The target was Immunity protein 51 of a polymorphic toxin system, from Nocardia.

Target sequence: MRKHCDRYGGNVPHDSTPASEPVLLSLSVPTPERADLVHELVRPPSANPQAPVLDLDLPDVEVAEFLVGAAHSDTGFVASTESGARAVAVVAATVAALCGEDIRTALTSPDIEFLRGLSAPAVQALREVLLAIETTRPDEVNAALRVLVPGP

Starting binder sequence: GLRSELDFALRRIREAERAYASGRASREEARRALNRVRALYEILRAMPEGAIRTPEEARMFEELARRYRALNRRLNQ

The predicted pose of the binder on its target:
Amino acid sequence: MRKHCDRYGGNVPHDSTPASEPVLLSLSVPTPERADLVHELVRPPSANPQAPVLDLDLPDVEVAEFLVGAAHSDTGFVASTESGARAVAVVAATVAALCGEDIRTALTSPDIEFLRGLSAPAVQALREVLLAIETTRPDEVNAALRVLVPGP
Amino acid sequence: GLRSELDFALRRIREAERAYASGRASREEARRALNRVRALYEILRAMPEGAIRTPEEARMFEELARRYRALNRRLNQ
């Protein structure tokens, strides 16, 4: 059974939206308030990893086992893939792991509309767990991830 | 499932509260624990009202929300 994570409640008054960033230089504007889920998510591979690396080419069962552990860890993790579809999938699967939903279902059927609707605090918290997606194909992976950006 | 994730989060935040209050944990260590709990808290806050299905899960979430807000306030002082 999968619980859909799409409700936003007002339990945290000091973290309520909207909060605007006062500085309007370049692309620093409204990063804290709207915390773009894909902002600076994609990067080239690191020679000296500072966090555990999840290879998204592993079978889904192994990816899911890793994500269960990541959801309970104090440290975030980095995903590695050359596939835009796997990049989108890991974002959904990380959310599923955090809230106890079926991770393998999230890997195969990511809930795009739910991810697009995450509040800024939820995005910030998710990015503390999924630190980055490393790839040698950043243009292709970034292009796939654009489906997660709240659109016009 | 959800109950086990709520139980883990509650244990985690209670330990962070105690460790920070006693000086055994730094502000940064307590914030890391808070940040991990925040993902679950913020995702569940966004769910439809009926998504927390059992009375026990609802009580656990309410306690988590209370503890999350209290620790967050303390760490932002």

All structures were computed, and the effect of each mutation was inferred from those predictions rather than measured.

The first mutant was R38->Y, in helix 2 of the binder, where the arginine hydrogen-bonded to target Q124 and formed a salt bridge with E128. With this mutation, the predictions suggested, the binder may well bind less avidly. The tyrosine lay against target L24 and P121 instead, and the binder shifted, perhaps to accommodate the bulky ring. The starting design remained the parent sequence, on which the next mutant was built.

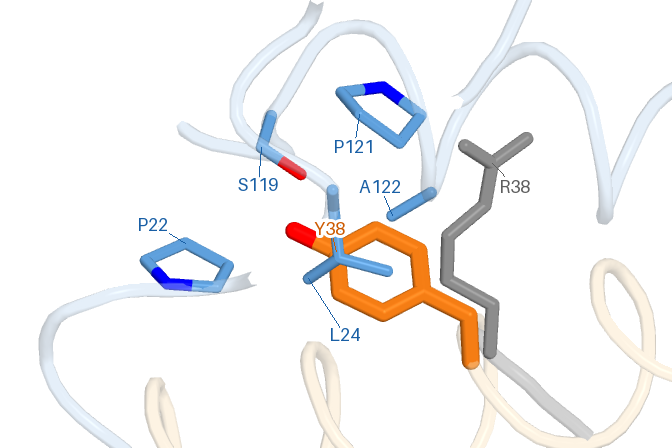
R38->Y near target L24 and P121, with the old binder laid onto the new pose (old side chain gray, new one orange, target residues blue). Dashes in these pictures mark polar contacts in a single prediction; a bond that most other predictions lack is treated as absent in the text.

M47->Q changed a residue in the loop after helix 2 that rested on target C5. Carrying it, the binder was predicted to attach more firmly. The glutamine lay against target F114 instead. Its polar amide may suit a partly exposed loop while its methylene groups cover some of the aromatic ring. Q47 entered the parent sequence.

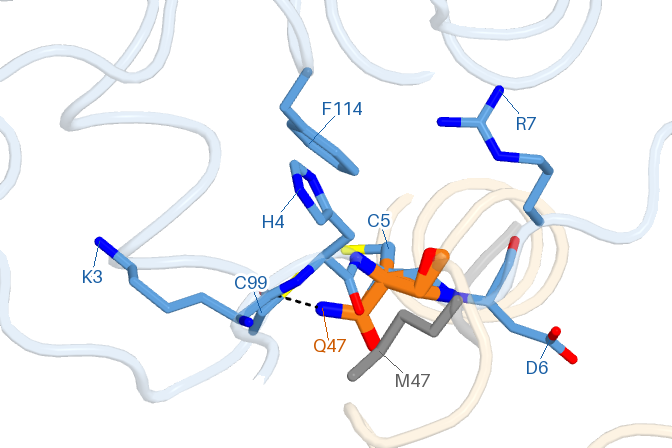
M47->Q, with target C5, C99 and F114 among the residues drawn.

F8->N replaced the helix 1 phenylalanine that packed against target H72. Think of it as a large downgrade to predicted binding. No reliable placement of the binder emerged, so the asparagine's contacts could not be read. A small polar side chain probably could not replace the broad surface that the ring offered the histidine. F8 stayed.

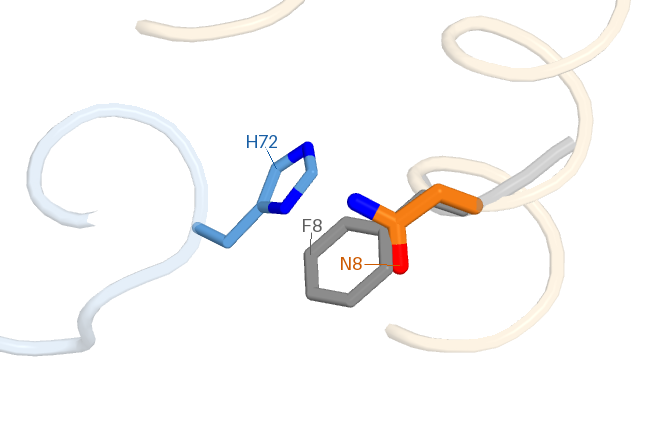
F8->N beside target H72, with the mutant laid onto the earlier design's pose.

E42->N altered helix 2, where the glutamate sat against target P121 and A122. Checked in silico, it looked like a major downgrade. The complex could not be modelled with confidence. Asparagine is both shorter and uncharged, and either difference could have mattered. The mutation was dropped.

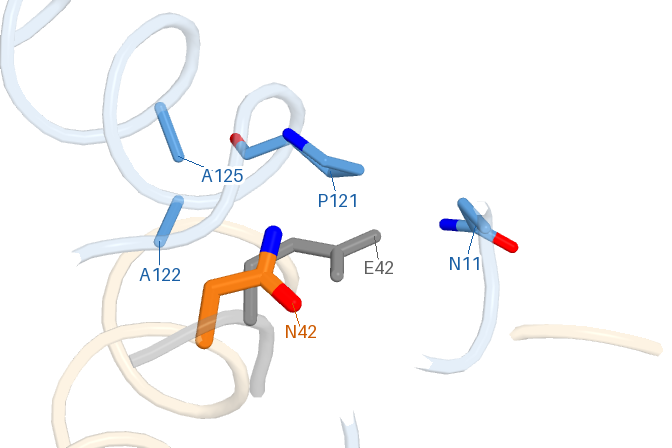
E42->N near target P121, A122 and A125, with the mutant laid onto the earlier design's pose.

G50->Q put a side chain on a binder loop residue that had no consistent contact with the target. The computed binding call was an improvement on the parent sequence. The glutamine only grazed target F114, but the binder moved, bringing its E5 onto target G100 and its I43 onto target F114. The gain may have come more from this reseating than from the glutamine's own contact. Q50 was carried forward.

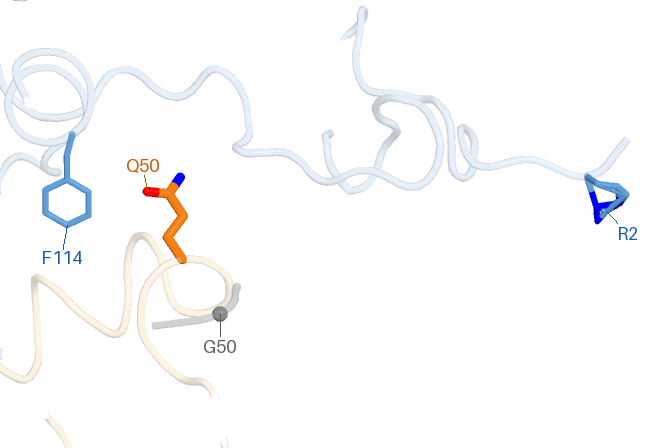
G50->Q, shown with target R2 and F114.

A51->V enlarged the next loop residue, which also lacked a stable target contact. With valine here, the binder was predicted to bind far more avidly. V51 packed against target C99 and F114, and its branched hydrocarbon probably covered a nonpolar patch that alanine could not reach. Elsewhere, binder R36 gained a hydrogen bond to the backbone of target H72 as binder R12 lost one, and binder R53 gave up its salt bridge with target E101. V51 joined the parent sequence.

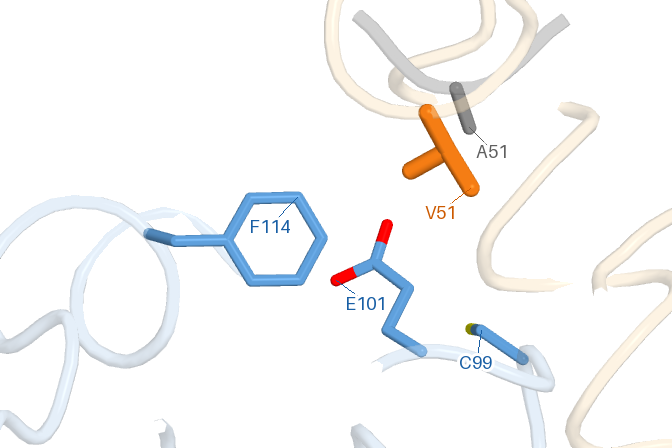
A51->V, shown with target C99, E101 and F114.

L2->F changed a leucine at the start of helix 1 that leaned on target C99. Carrying the phenylalanine, the binder was expected to attach much less firmly. The ring merely brushed target C99, G100 and E101, and binder V51 came off both C99 and F114. The larger, flat side chain seemed a poor fit that also disturbed its neighbor's packing. L2 was kept.

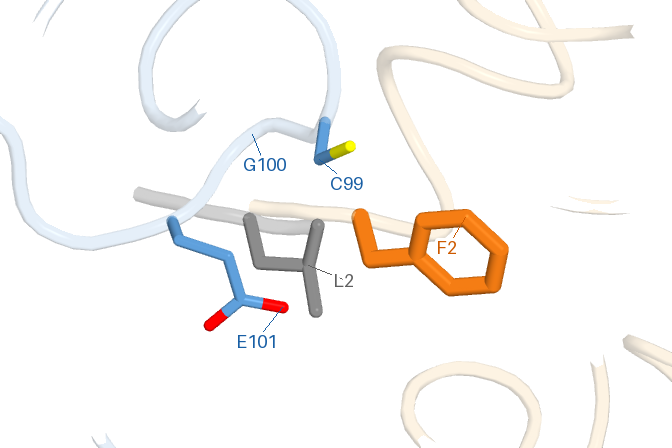
L2->F beside target C99, G100 and E101.

V51->Y exchanged the loop valine on target C99 and F114 for an aromatic residue. This can be thought of as a downgrade to modelled binding. The tyrosine kept both partners and reached target E101, but the pose changed and binder I43 lost target F114. The site apparently had room for more than alanine, yet could not take tyrosine without rearranging. The parent sequence kept V51.

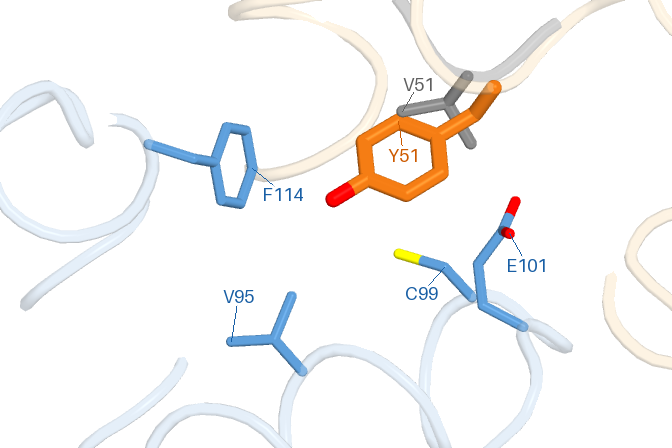
V51->Y among target V95, C99, E101 and F114, with the old binder laid onto the new pose.

I43->L moved the branch point of a helix 2 side chain that touched target C99 and F114. In silico, it looked like a step down. The leucine contacted target V95, L98 and C99 but left F114. Contact with that ring may have been worth more than the new packing, so even an isomer was not an equivalent replacement. I43 remained.

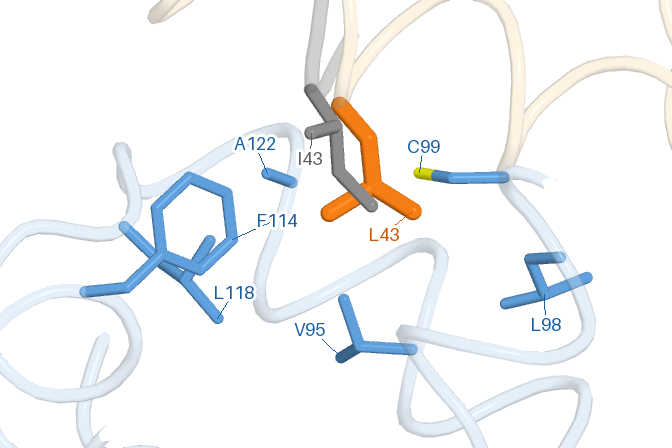
I43->L, with target V95, L98, C99 and F114 among the residues drawn.

E5->T shortened a helix 1 residue that hydrogen-bonded to target H72 and lay against H72, C99 and G100. Predicted binding was weakened relative to the parent sequence. The threonine still touched C99 and G100, but it lost H72 and made no substitute hydrogen bond, while binder L2 and V51 both slipped off target C99. Having no polar anchor here may have loosened the surrounding packing. The mutation was not kept.

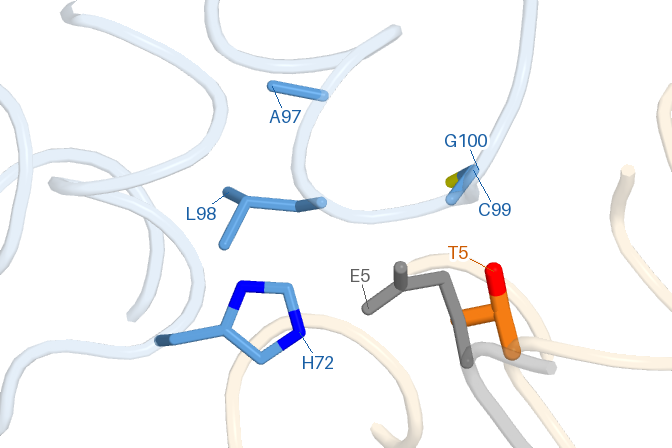
E5->T, shown with target H72, A97, L98, C99 and G100.

L2->D put a negative charge in place of the helix 1 leucine on target C99. With it, the binder may well bind far less avidly, according to the prediction. The aspartate touched target G100 rather than C99. Since phenylalanine had also fared badly, this position seemed to need both a nonpolar surface and something like leucine's shape. L2 again stayed.

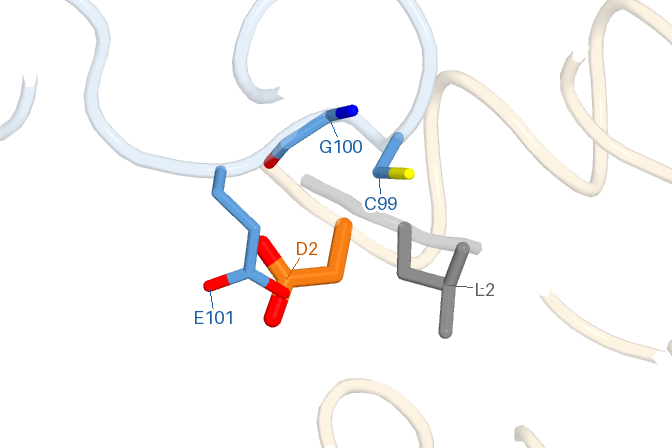
L2->D beside target C99, G100 and E101.

E5->N placed a small amide where the helix 1 glutamate met target H72, C99 and G100. Carrying it, the binder was predicted to attach with about equal firmness. The asparagine hydrogen-bonded to the backbone of target A97 and L98. Those bonds plausibly made up for the lost one to H72, a compensation that threonine had not provided. With no clear gain, the parent sequence retained E5.

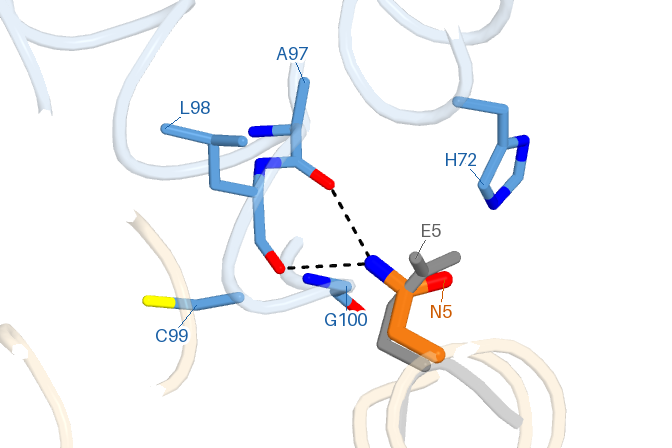
E5->N, shown with target H72, A97, L98, C99 and G100.

E42->R reversed the charge of the helix 2 residue resting on target P121 and A122. Think of this as a steep downgrade to computed binding. The arginine hydrogen-bonded to target Q124, touched A125 and formed a salt bridge with E128, but it left P121 and A122. The binder shifted, and its L40 lost target C99. The new polar contacts may have come at the price of a poorer overall seat. The mutant was set aside.

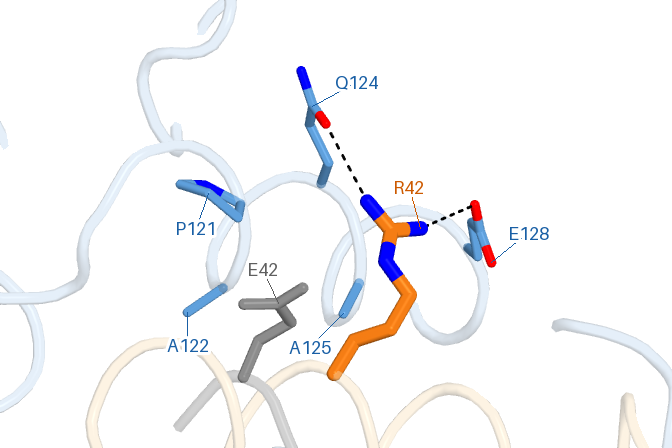
E42->R among target P121, A122, Q124, A125 and E128.

A39->Y introduced a large ring where a helix 2 alanine nestled against target L98 and A125. Checked computationally, it looked like a severe downgrade. The tyrosine touched the same residues, but the binder was displaced and its R36 no longer packed against target H72. Helix 2 probably approached the target too closely here to leave room for such bulk. A39 was retained.

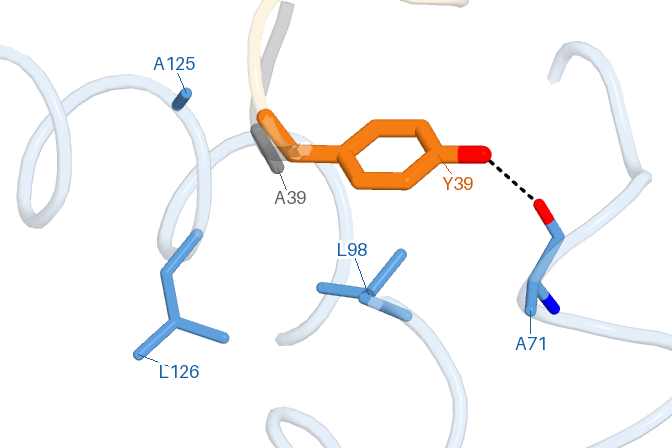
A39->Y among target A71, L98, A125 and L126.

R38->V removed the helix 2 arginine that bonded to target Q124 and E128 and, in this parent sequence, also lay on A125. The predicted binding call was essentially unchanged. The valine scarcely reached A125, and the binder settled differently, with its R12 and R36 finding hydrogen bonds to the target backbone at H72 and A70, respectively. The salt bridge thus appeared dispensable, which pointed to bulk as the likelier trouble with tyrosine. R38 stayed in place.

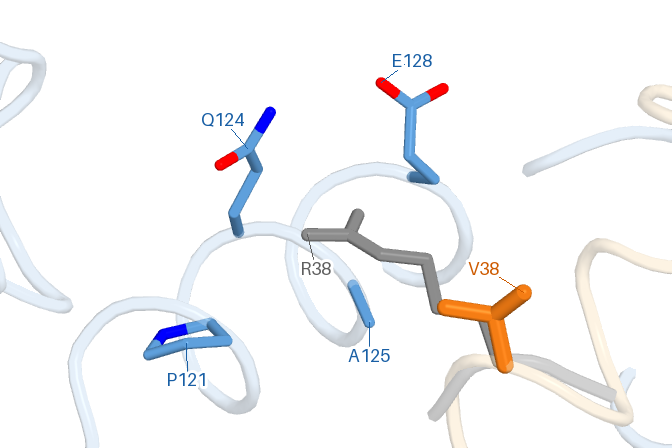
R38->V, shown with target P121, Q124, A125 and E128.

Q47->Y set an aromatic residue at the loop position touching target F114. With this mutation, the binder was expected to bind less avidly. The tyrosine kept F114, added target L118 and hydrogen-bonded to the backbone of G117 and S119. These richer contacts did not explain the result. Q47 was kept.

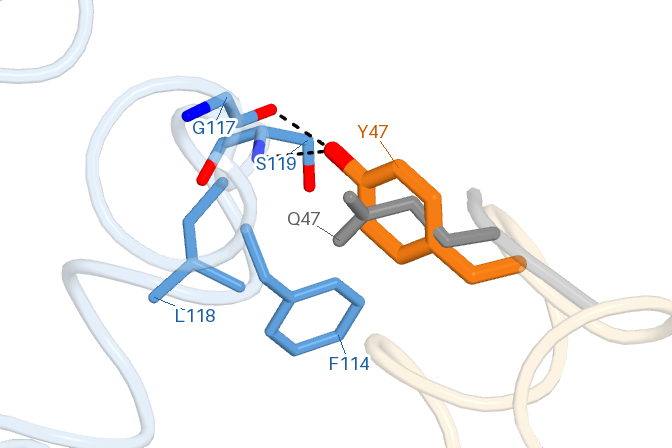
Q47->Y beside target F114, G117, L118 and S119.

A46->I and Q47->R came together, replacing an alanine at the end of helix 2 that skimmed target S119 and the loop glutamine on target F114. Carrying both, the binder was predicted to attach far less firmly. The isoleucine packed against S119, but the arginine only grazed target G117, and binder Q50 also lost F114. Uncovering that ring was a plausible cause, although neither mutation could be blamed alone. Both were discarded.

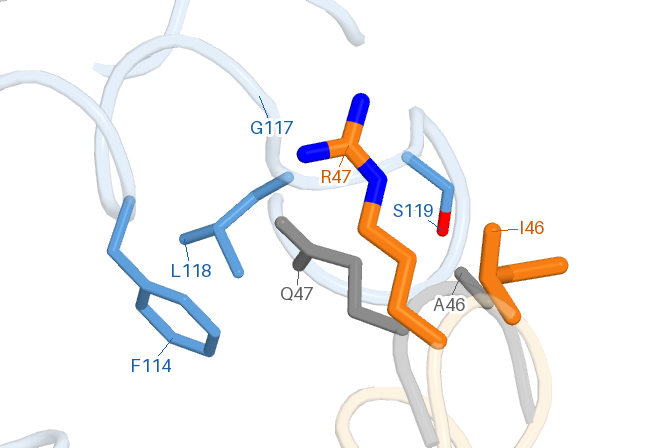
A46->I and Q47->R beside target F114, G117, L118 and S119.

E42->L offered a nonpolar side chain in place of the helix 2 glutamate on target P121 and A122. It amounted to a large downgrade in predicted binding. The leucine touched the same residues, so the contacts gave no explanation. Every replacement tried here had removed the negative charge, which might be favored near the start of the target helix at P121. E42 remained.

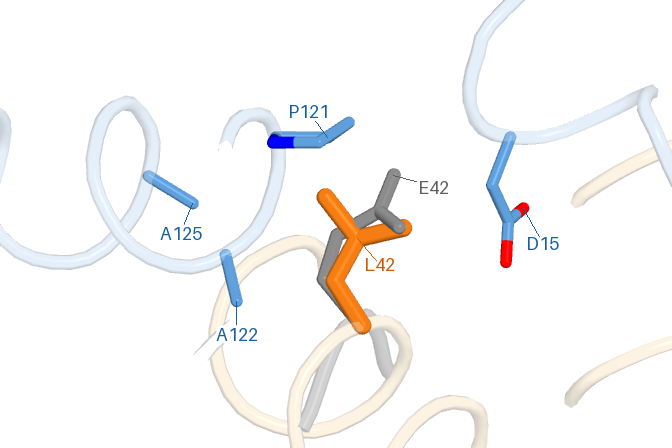
E42->L near target P121, A122 and A125, with the old binder laid onto the new pose.

G1->R and R36->M were also paired. The binder's N-terminal glycine lightly touched target C99 and G100, while R36 in helix 2 hydrogen-bonded to the backbone of target A71, H72 and S73, packed against H72 and S73, and formed a salt bridge with D74. Checked in silico, the pair looked like an upgrade. R1 lay on target G100 and hydrogen-bonded to its backbone, M36 rested on target S73 and D74, and binder R53 regained its salt bridge with target E101. The polar network of R36 thus seemed replaceable in this setting, though neither mutation was tested alone and the credit could not be divided. Both were kept.

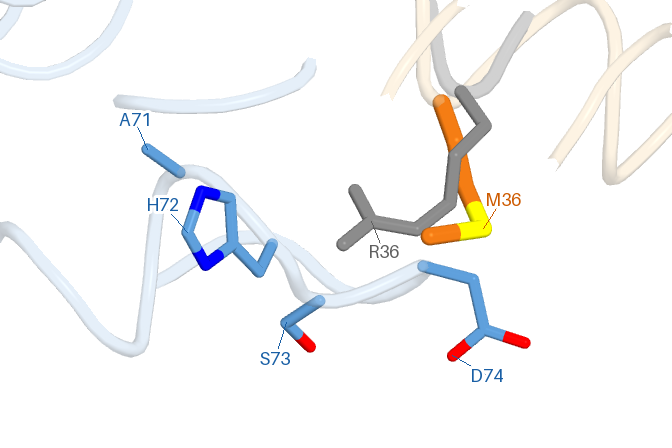
R36->M, shown with target A71, H72, S73 and D74.

That mutant was the best design overall. It carried G1->R, R36->M, M47->Q, G50->Q and A51->V, had a confidently modelled interface, and was predicted to bind far better than the start.

Final binder sequence: RLRSELDFALRRIREAERAYASGRASREEARRALNMVRALYEILRAQPEQVIRTPEEARMFEELARRYRALNRRLNQ

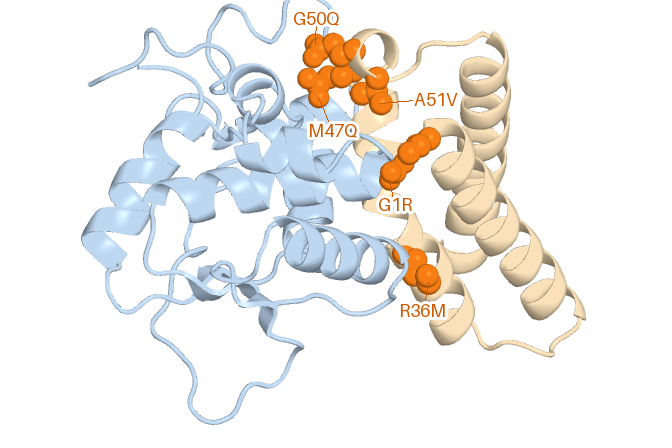
The whole final complex, with the target pale blue, the binder pale orange and the side chains that differ from the start as orange spheres.

The predictions favored a binder that covered target C99 and F114 with well-fitted aliphatic side chains: L2 and L40 on C99, and I43 and V51 on both. Glutamines at binder positions 47 and 50 added cover for F114. On helix 1, the predictions favored the aromatic F8 against target H72 and a hydrogen-bonding glutamate or asparagine at position 5. On helix 2, they favored a small residue at 39, facing target L98 and A125, and glutamate at 42, against target P121 and A122. Binder position 38 accepted arginine or valine, and R1 and M36 were favored as a pair.

The predictions argued against aromatic bulk at binder positions 2, 38, 39, 47 and 51, and against aspartate at 2, threonine at 5, asparagine at 8, leucine at 43, the I46 and R47 pair, and every tested replacement of E42. Side chains that reached additional target residues often fared worse, particularly when the existing packing on C99 or F114 was lost along the way.